# Editing a nanobody against a META domain-containing protein

Target, a META domain-containing protein from Actinomycetota: MRPRTLLALLATTFLLAACGSDGESGREGSPPTTDQLDDTTFTSVEVTGYDLVKESQITLDFKDGNLAVQAGCNTQTAGYTVDAGTLKWTGPAAATMKACSDELMAQDQWLAGIFTEGVDAFLNGHTLTLTTSDGADIVAETD

Starting nanobody: QVQLQESGGGLVQPGGSLRLSCAASGTDKVLFEMGWYRQAPGKERELVASILSSGSTDYAESVEGRFTISRDNVKNTLYLQMNSLKPEDTAMYYCRDILYGSWGQGTQVTVSS

Computed backbone of the complex, before any changes:
């Protein structure tokens, strides 16, 4: 009389993947989602790696899947995406067509370039940090 | 296809006031960004004021303090209150859906004594 043999499954255990970094890395926060950004306005509090025109600030207005960017001259607007932490316009921006100083117009061109190429975005609470492809950093805050 | 219809233009004396309206139809969506533009004879069409659906506004320097843009998101209607009108404000005024580039037909404003 044989007792019923239970098949012992060899559990091949492994991998304690130690890839859960606890990182408080040099980048604060996490990549934002569109749900976190929509219906929010961020205003720059610090810009490094680009010399903003004196007394100008970058304003980012997110709503209904669109991003409007303004820094003292034209408002530039398009749909936006965030893919793998890269925030970018989905197409050429529509602009308000103001004539401003040469410095402000150059600043508009810089903004057009960085949002067309895409920026690395990190959100930590009320602070949105953008790193541009040309090496600038934008720290912006809501509220 | 969004259709824009301006109204409220007319003839007014210097120092007078007018209120322009722009009705948007052909969409159930709140338009993200709208603006008023003007074109005087022989000149390029220029921004007068713009407004986002969030309520944020921008003005041309020549009209700041005299003109007020506003919108009603429920009605999809854009407004321009024009006070302290000057002869230099004489132009055809156009409503624009800025994101998609749609224009209205325009309404004439003439400031003349």
């Amino acid at each position: 009389m044989r007792p019923r043999t239970l098949l012992a499954l060899l559990a091949t255990t492994f991998l304690l993947a130690a890839c859960g970094s606890d990182g408080e890395s040099g980048r604060e926060g996490s990549p934002p989602t569109t749900d976190q950004l929509d219906d929010t306005t961020f205003t720059s509090v610090e810009v490094t790696g680009y010399d903003l025109v004196k007394e100008s600030q970058i304003t980012l207005d997110f709503k209904d899947g669109n991003l409007a960017v303004q820094a003292g001259c034209n408002t530039q607007t398009a749909g936006y995406t965030v893919d793998a932490g890269t925030l970018k316009w989905t197409g050429p921006a529509a602009a308000t067509m103001k004539a401003c100083s040469d410095e402000l117009m150059a600043q508009d061109q810089w903004l057009a370039g960085i949002f067309t190429e895409g920026v690395d975005a990190f959100l930590n609470g009320h602070t949105l940090t953008l790193t541009t492809s040309d090496g600038a950093d934008i720290v912006a805050e809501t509220d | 296809q969004v259709q824009l219809q301006e109204s409220g233009g007319g003839l007014v004396q210097p120092g007078g006031s007018l209120r322009l309206s722009c009705a948007a139809s052909g969409t159930d969506k709140v338009l993200f960004e709208m603006g008023w533009y003007r074109q005087a004879p022989g000149k390029e069409r220029e921004l007068v004021a713009s407004i986002l659906s969030s309520g944020s506004t921008d003005y041309a320097e020549s009209v700041e303090g005299r003109f007020t843009i506003s919108r009603d998101n429920v009605k999809n209607t854009l407004y321009l209150q024009m006070n302290s009108l000057k002869p230099e404000d004489t132009a055809m005024y156009y409503c624009r859906d800025i994101l998609y580039g749609s224009w209205g037909q325009g309404t004439q404003v003439t400031v003349s004594s």

The site spans target strands carrying Asp61, Lys63, Asn66, Ala68, Thr75 and Thr77, plus the target loop from Ala94 to Lys98. The nanobody's CDR loops cover the strands, while its framework helps hold the loop.

Numbering is sequential along each chain, and residues belong to the nanobody unless marked as the target's. All structures and binding outcomes come from building and assessing computer models; none is measured. Each step edits the working design, the best so far.

## Leucine for Phe32, glycine for Glu33

How would binding shift with leucine in place of Phe32 and glycine in place of Glu33?

Prediction: It would likely weaken greatly. In CDR1, Phe32 rests against target Lys63, Asn66, Ala68 and Thr77, and Glu33 hydrogen-bonds to that threonine. Shrinking either could cost contact, but the variant has no reliable pose.

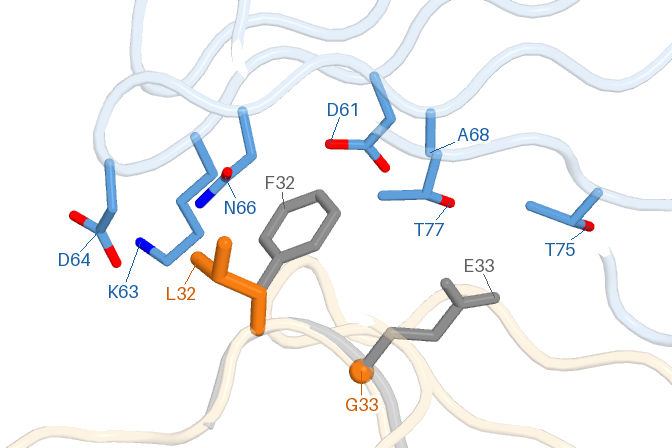
Leucine 32 and glycine 33 overlaid on the earlier pose, with old side chains gray, new ones orange, and target residues, including Lys63 and Thr77, blue. Each close-up shows one of several predicted models, with close polar atoms joined by dashes; the description keeps to bonds found in a majority of the models.

## Tyrosines for Ser54 and Ser56

How do tyrosines in place of Ser54 and Ser56 change binding?

Prediction: They erode it severely. In CDR2, Ser54 hydrogen-bonds to target Asp61, which Ser56 only grazes. The rings may crowd this patch, though their placement is uncertain.

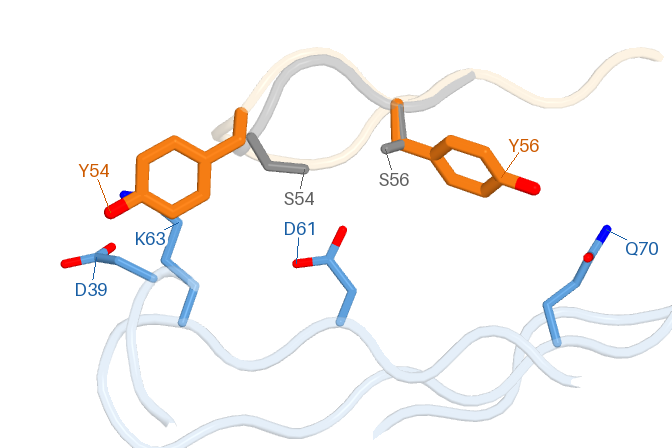
Tyrosines 54 and 56 overlaid on the earlier pose, with target Asp61 and Lys63.

## Tyrosine for Leu52

Does tyrosine in place of Leu52 make the better binder?

Prediction: No, a far worse one. This CDR2 leucine lies against target Asp61 and Ala68. No dependable pose emerges; perhaps the space cannot take a rigid ring.

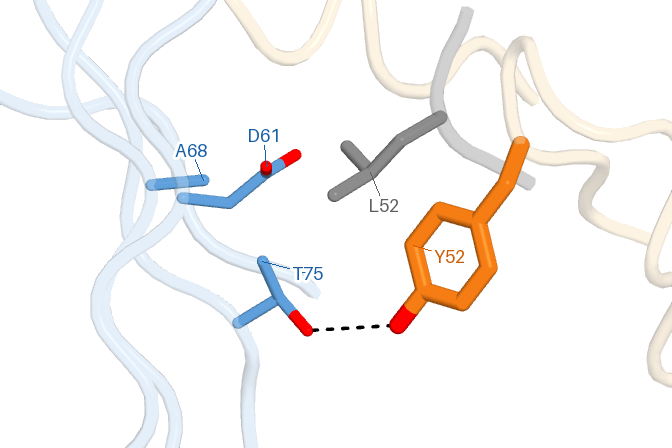
Tyrosine in place of Leu52, with target Asp61, Ala68 and Thr75.

## Valine for Leu99

Should I prioritize valine in place of Leu99?

Prediction: No, binding falls. From CDR3, Leu99 reaches target Thr77 and Ala78. Valine may be too short to do likewise, but its contacts are unresolved.

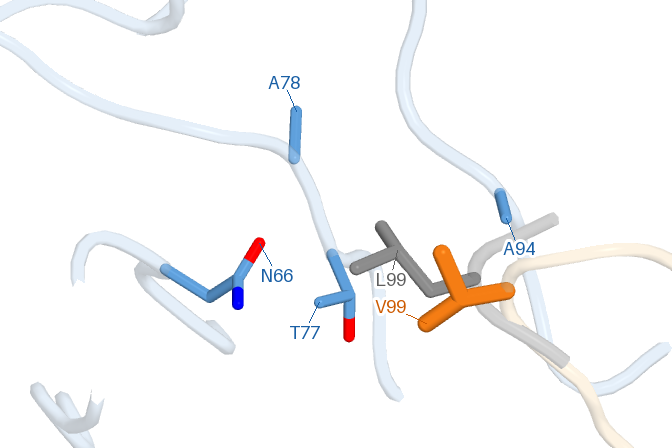
Valine in place of Leu99, with target Thr77 and Ala78.

## Aspartate for Ser53

Does aspartate in place of Ser53 disrupt association?

Prediction: Yes, severely. Ser53 in CDR2 touches target Lys63, so an acid might seem attractive. That contact does not explain the loss, and the variant cannot be placed reliably.

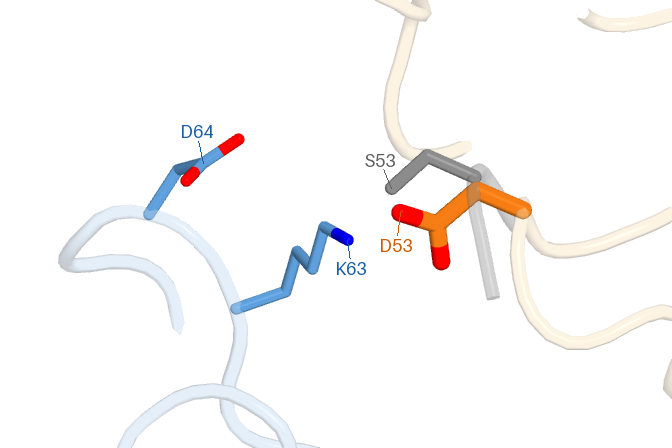
Aspartate in place of Ser53, with target Lys63 and Asp64.

## Valine for Tyr59, phenylalanine for Leu99

Is valine in place of Tyr59, with phenylalanine in place of Leu99, worth pursuing?

Prediction: No, it binds far worse. The backbone of Tyr59 in CDR2 hydrogen-bonds to target Lys98. Valine might disturb that, or phenylalanine might fit poorly against target Thr77 and Ala78. The pose is too uncertain to tell.

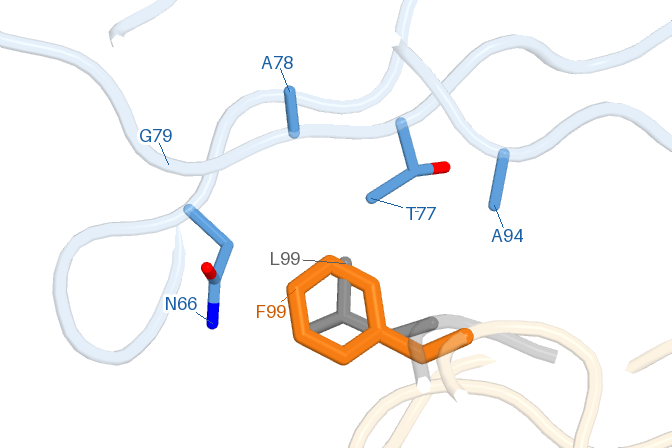
Phenylalanine in place of Leu99, with target Thr77 and Ala78.

## Aspartate for Phe32

How would binding shift with aspartate in place of Phe32?

Prediction: It would probably drop sharply. A small charged group seems a poor substitute for a ring spanning target Lys63, Ala68 and Thr77, although no trustworthy pose confirms this.

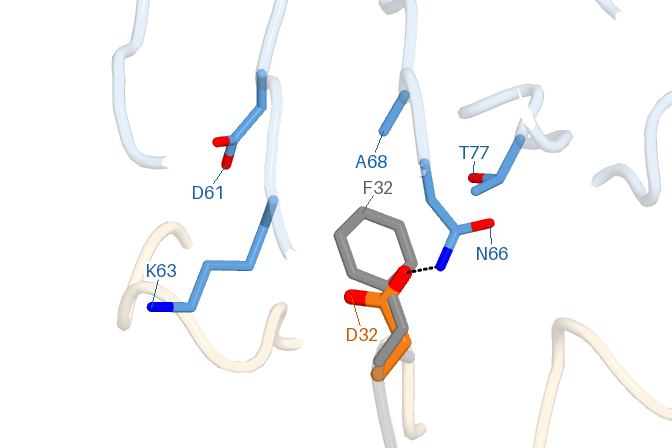
Aspartate in place of Phe32, with target Asp61, Lys63 and Ala68.

## Glutamate for Ser54, asparagine for Leu99

What do glutamate in place of Ser54 and asparagine in place of Leu99 do to binding?

Prediction: They erode it greatly. The pose is unsettled, but glutamate could repel target Asp61, and polar asparagine could sacrifice packing against target Thr77 and Ala78.

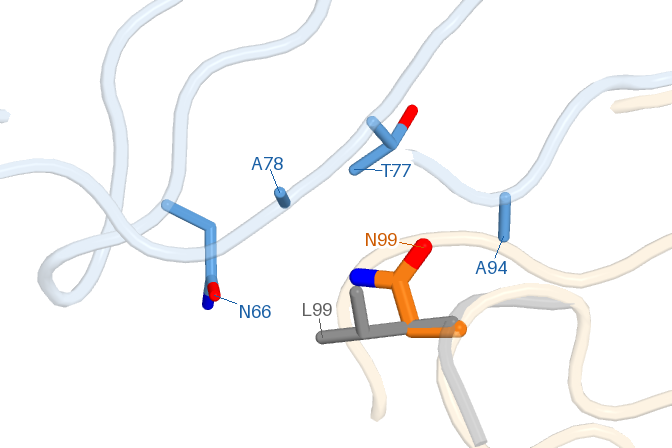
Asparagine 99 overlaid on the earlier pose, with target Thr77 and Ala78.

## Serine for Phe32

Is the variant with serine in place of Phe32 the better binder?

Prediction: No, it is much worse. Its contacts are unknown, but serine is neutral, suggesting that losing the ring over target Ala68 is costly even without added charge.

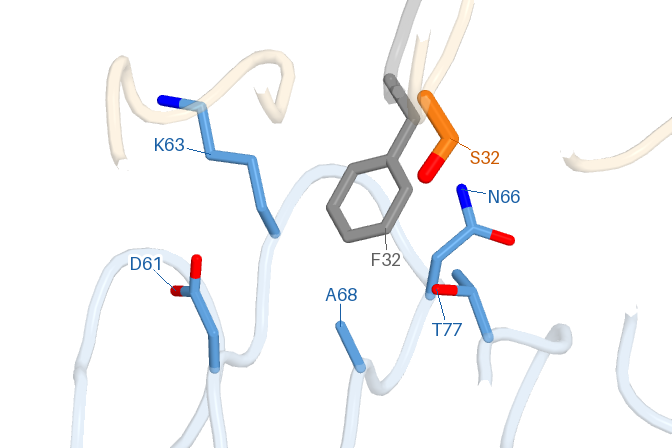
Serine in place of Phe32, with target Lys63, Ala68 and Thr77.

## Arginine for Phe32

Should I prioritize arginine in place of Phe32?

Prediction: No, binding falls steeply. Arginine offers bulk but would bring positive charge near target Lys63. With no convincing pose, repulsion remains a guess.

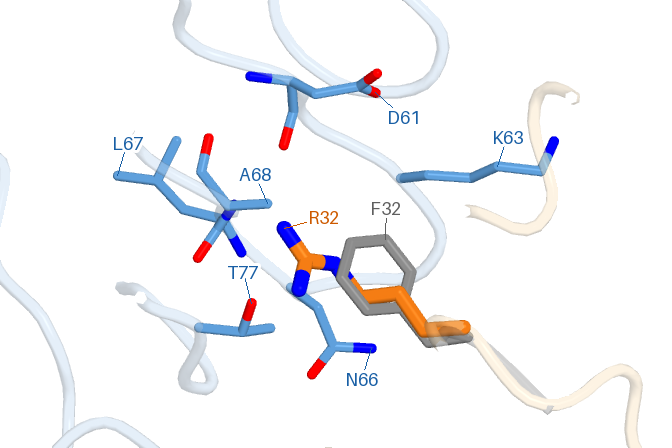
Arginine 32 overlaid on the earlier pose, with target Lys63 and Ala68.

## Aspartates for Ser54 and Tyr59

Do aspartates in place of Ser54 and Tyr59 disrupt association?

Prediction: Yes, badly. Asp54 may repel target Asp61, the serine's partner, while Asp59 may unsettle the backbone bond to target Lys98. Neither can be located reliably. The working design is still the starting nanobody.

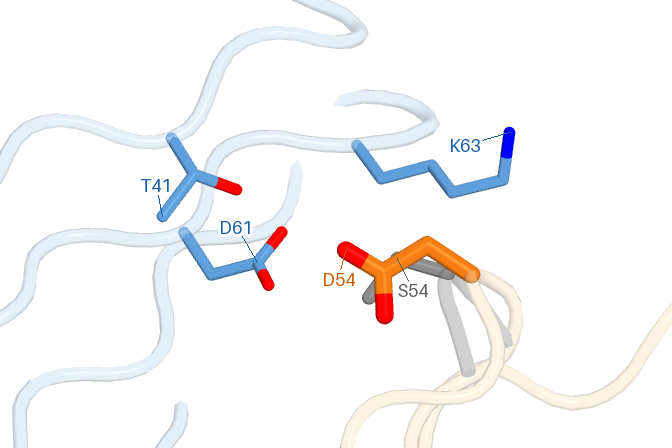
Aspartate 54 overlaid on the earlier pose, with target Asp61 and Lys63.

## Histidine for Glu33, tryptophan for Tyr59

Is histidine in place of Glu33, with tryptophan in place of Tyr59, worth pursuing?

Prediction: Yes, it binds far better. His33 keeps the hydrogen bond to target Thr77 and adds packing against target Thr75 and Thr77. A polar ring plausibly suits threonines, which offer both hydroxyl and methyl groups. Trp59 only brushes target Lys98, where Tyr59 made a backbone bond. The contacts point toward histidine, but neither edit is tested alone. Both enter the working design.

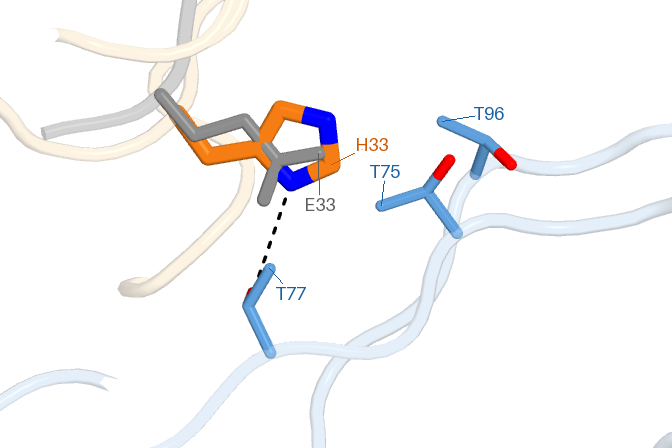
Histidine in place of Glu33, with target Thr75, Thr77 and Thr96.

## Tyrosine for Ile98

How would binding shift with tyrosine in place of Ile98?

Prediction: It would likely weaken. Ile98 in CDR3 skims target Ala94, Ala95 and Thr96, whereas tyrosine settles against them. The fuller contact leaves the decline unexplained.

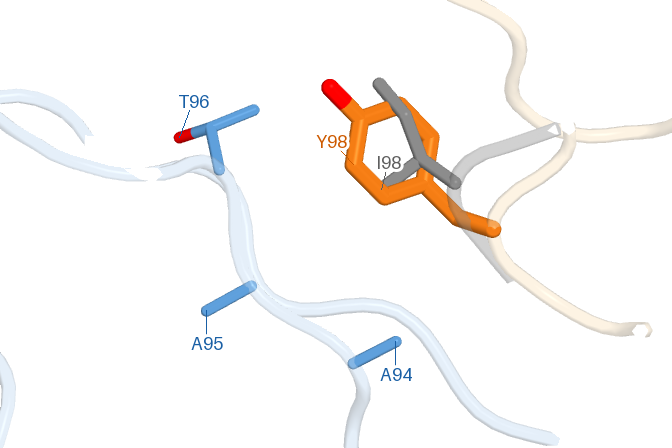
Tyrosine in place of Ile98, with target Ala94, Ala95 and Thr96.

## Threonine for Ser54, valine for Leu99

How do threonine in place of Ser54 and valine in place of Leu99 change binding?

Prediction: They erode it. Thr54 trades the hydrogen bond to target Asp61 for contact with target Lys63. Val99 loses leucine's packing, merely grazing target Thr77 and Ala94. Valine is unfavorable alone in an earlier step, so it probably contributes.

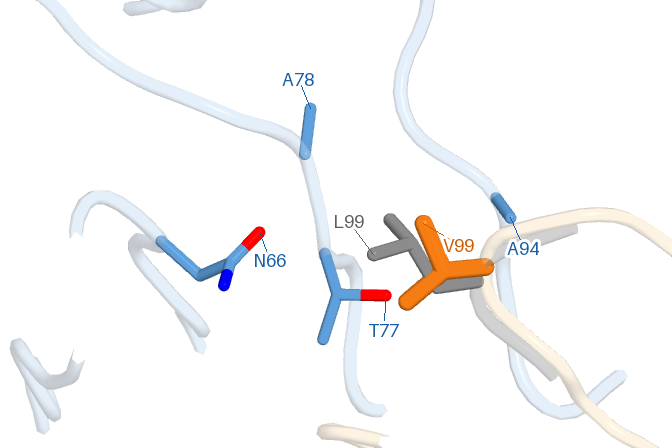
Valine in place of Leu99, with target Thr77, Ala78 and Ala94.

## Glutamine for His33

Does glutamine in place of His33 make the better binder?

Prediction: No, a far worse one. Glutamine retains the hydrogen bond to target Thr77 but loses the packing against target Thr75 and Thr77. Framework Leu47 also loses contact with target Thr96. The ring's fit appears to matter beyond hydrogen bonding.

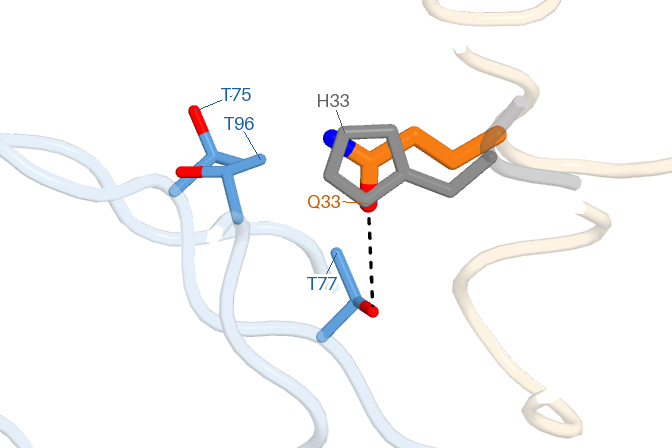
Glutamine in place of His33, with target Thr75, Thr77 and Thr96.

## Leucine for Ser54

Should I prioritize leucine in place of Ser54?

Prediction: Yes, binding rises. Leucine gives up the hydrogen bond to target Asp61 and nestles against target Asp39, Thr40, Asp61 and Lys63. Covering the carbon-rich parts of these polar residues may outweigh the lost bond. Leu54 joins the working design.

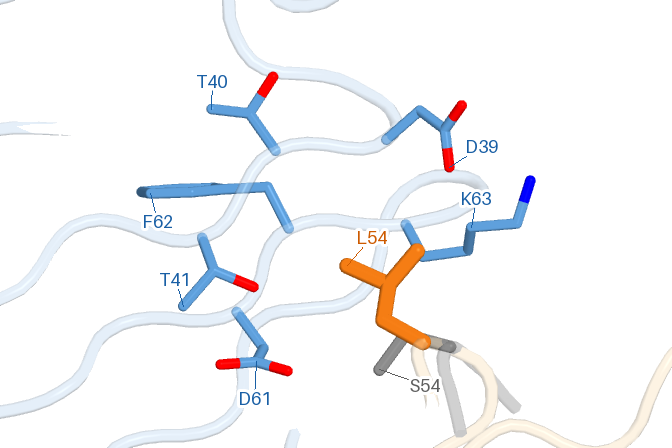
Leucine in place of Ser54, with target Asp39, Thr40, Asp61 and Lys63.

## Proline for Leu31, tyrosine for Trp59

Do proline in place of Leu31 and tyrosine in place of Trp59 disrupt association?

Prediction: No, it stays about the same. Neither residue at CDR1 position 31 keeps a lasting target contact. In the current working design, Trp59 makes a backbone hydrogen bond to target Lys98, which Tyr59 scarcely reaches, apparently at little cost. Neither edit is kept.

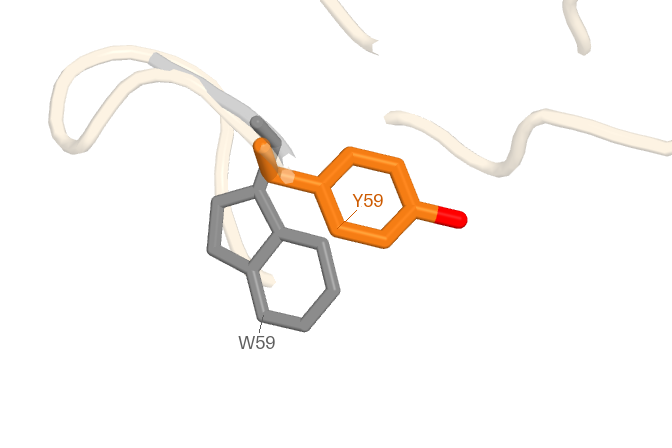
Tyrosine in place of Trp59, with no target residue near enough to draw.

## The resulting design

The best design overall carries His33, Leu54 and Trp59. It is predicted to bind far better than the starting nanobody, with a confidently modelled interface.

Final nanobody: QVQLQESGGGLVQPGGSLRLSCAASGTDKVLFHMGWYRQAPGKERELVASILSLGSTDWAESVEGRFTISRDNVKNTLYLQMNSLKPEDTAMYYCRDILYGSWGQGTQVTVSS

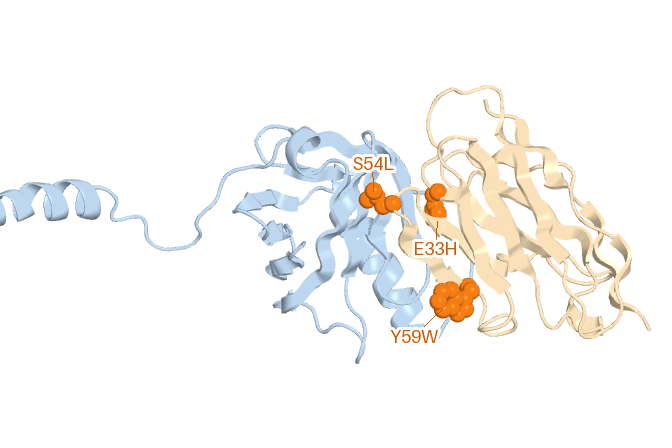
The whole final complex, with the target pale blue, the nanobody pale orange and the changed side chains as orange spheres.

## What this target wants

The predictions favor close packing across the target's strands: a nonpolar ring, Phe32, over target Ala68 and its neighbors, and a hydrogen-bonding ring, His33, against target Thr75 and Thr77. Leucine is the preferred side chain among those tried at positions 52, 54 and 99. Position 59 appears to accept either tryptophan or tyrosine.

Along the target's loop, Asp58 forms a modelled salt bridge with target Lys98, and Leu47 adds packing. Tyr37 and Arg96 hydrogen-bond to the backbones of target Thr96 and Ala95, respectively. No step edits these nanobody positions.

The predictions disfavor small or charged residues at 32, glutamine at 33, tyrosine at 52 or 98, aspartate at 53 and valine at 99. Acids or tyrosine at 54 also look risky, though that evidence comes only from paired edits.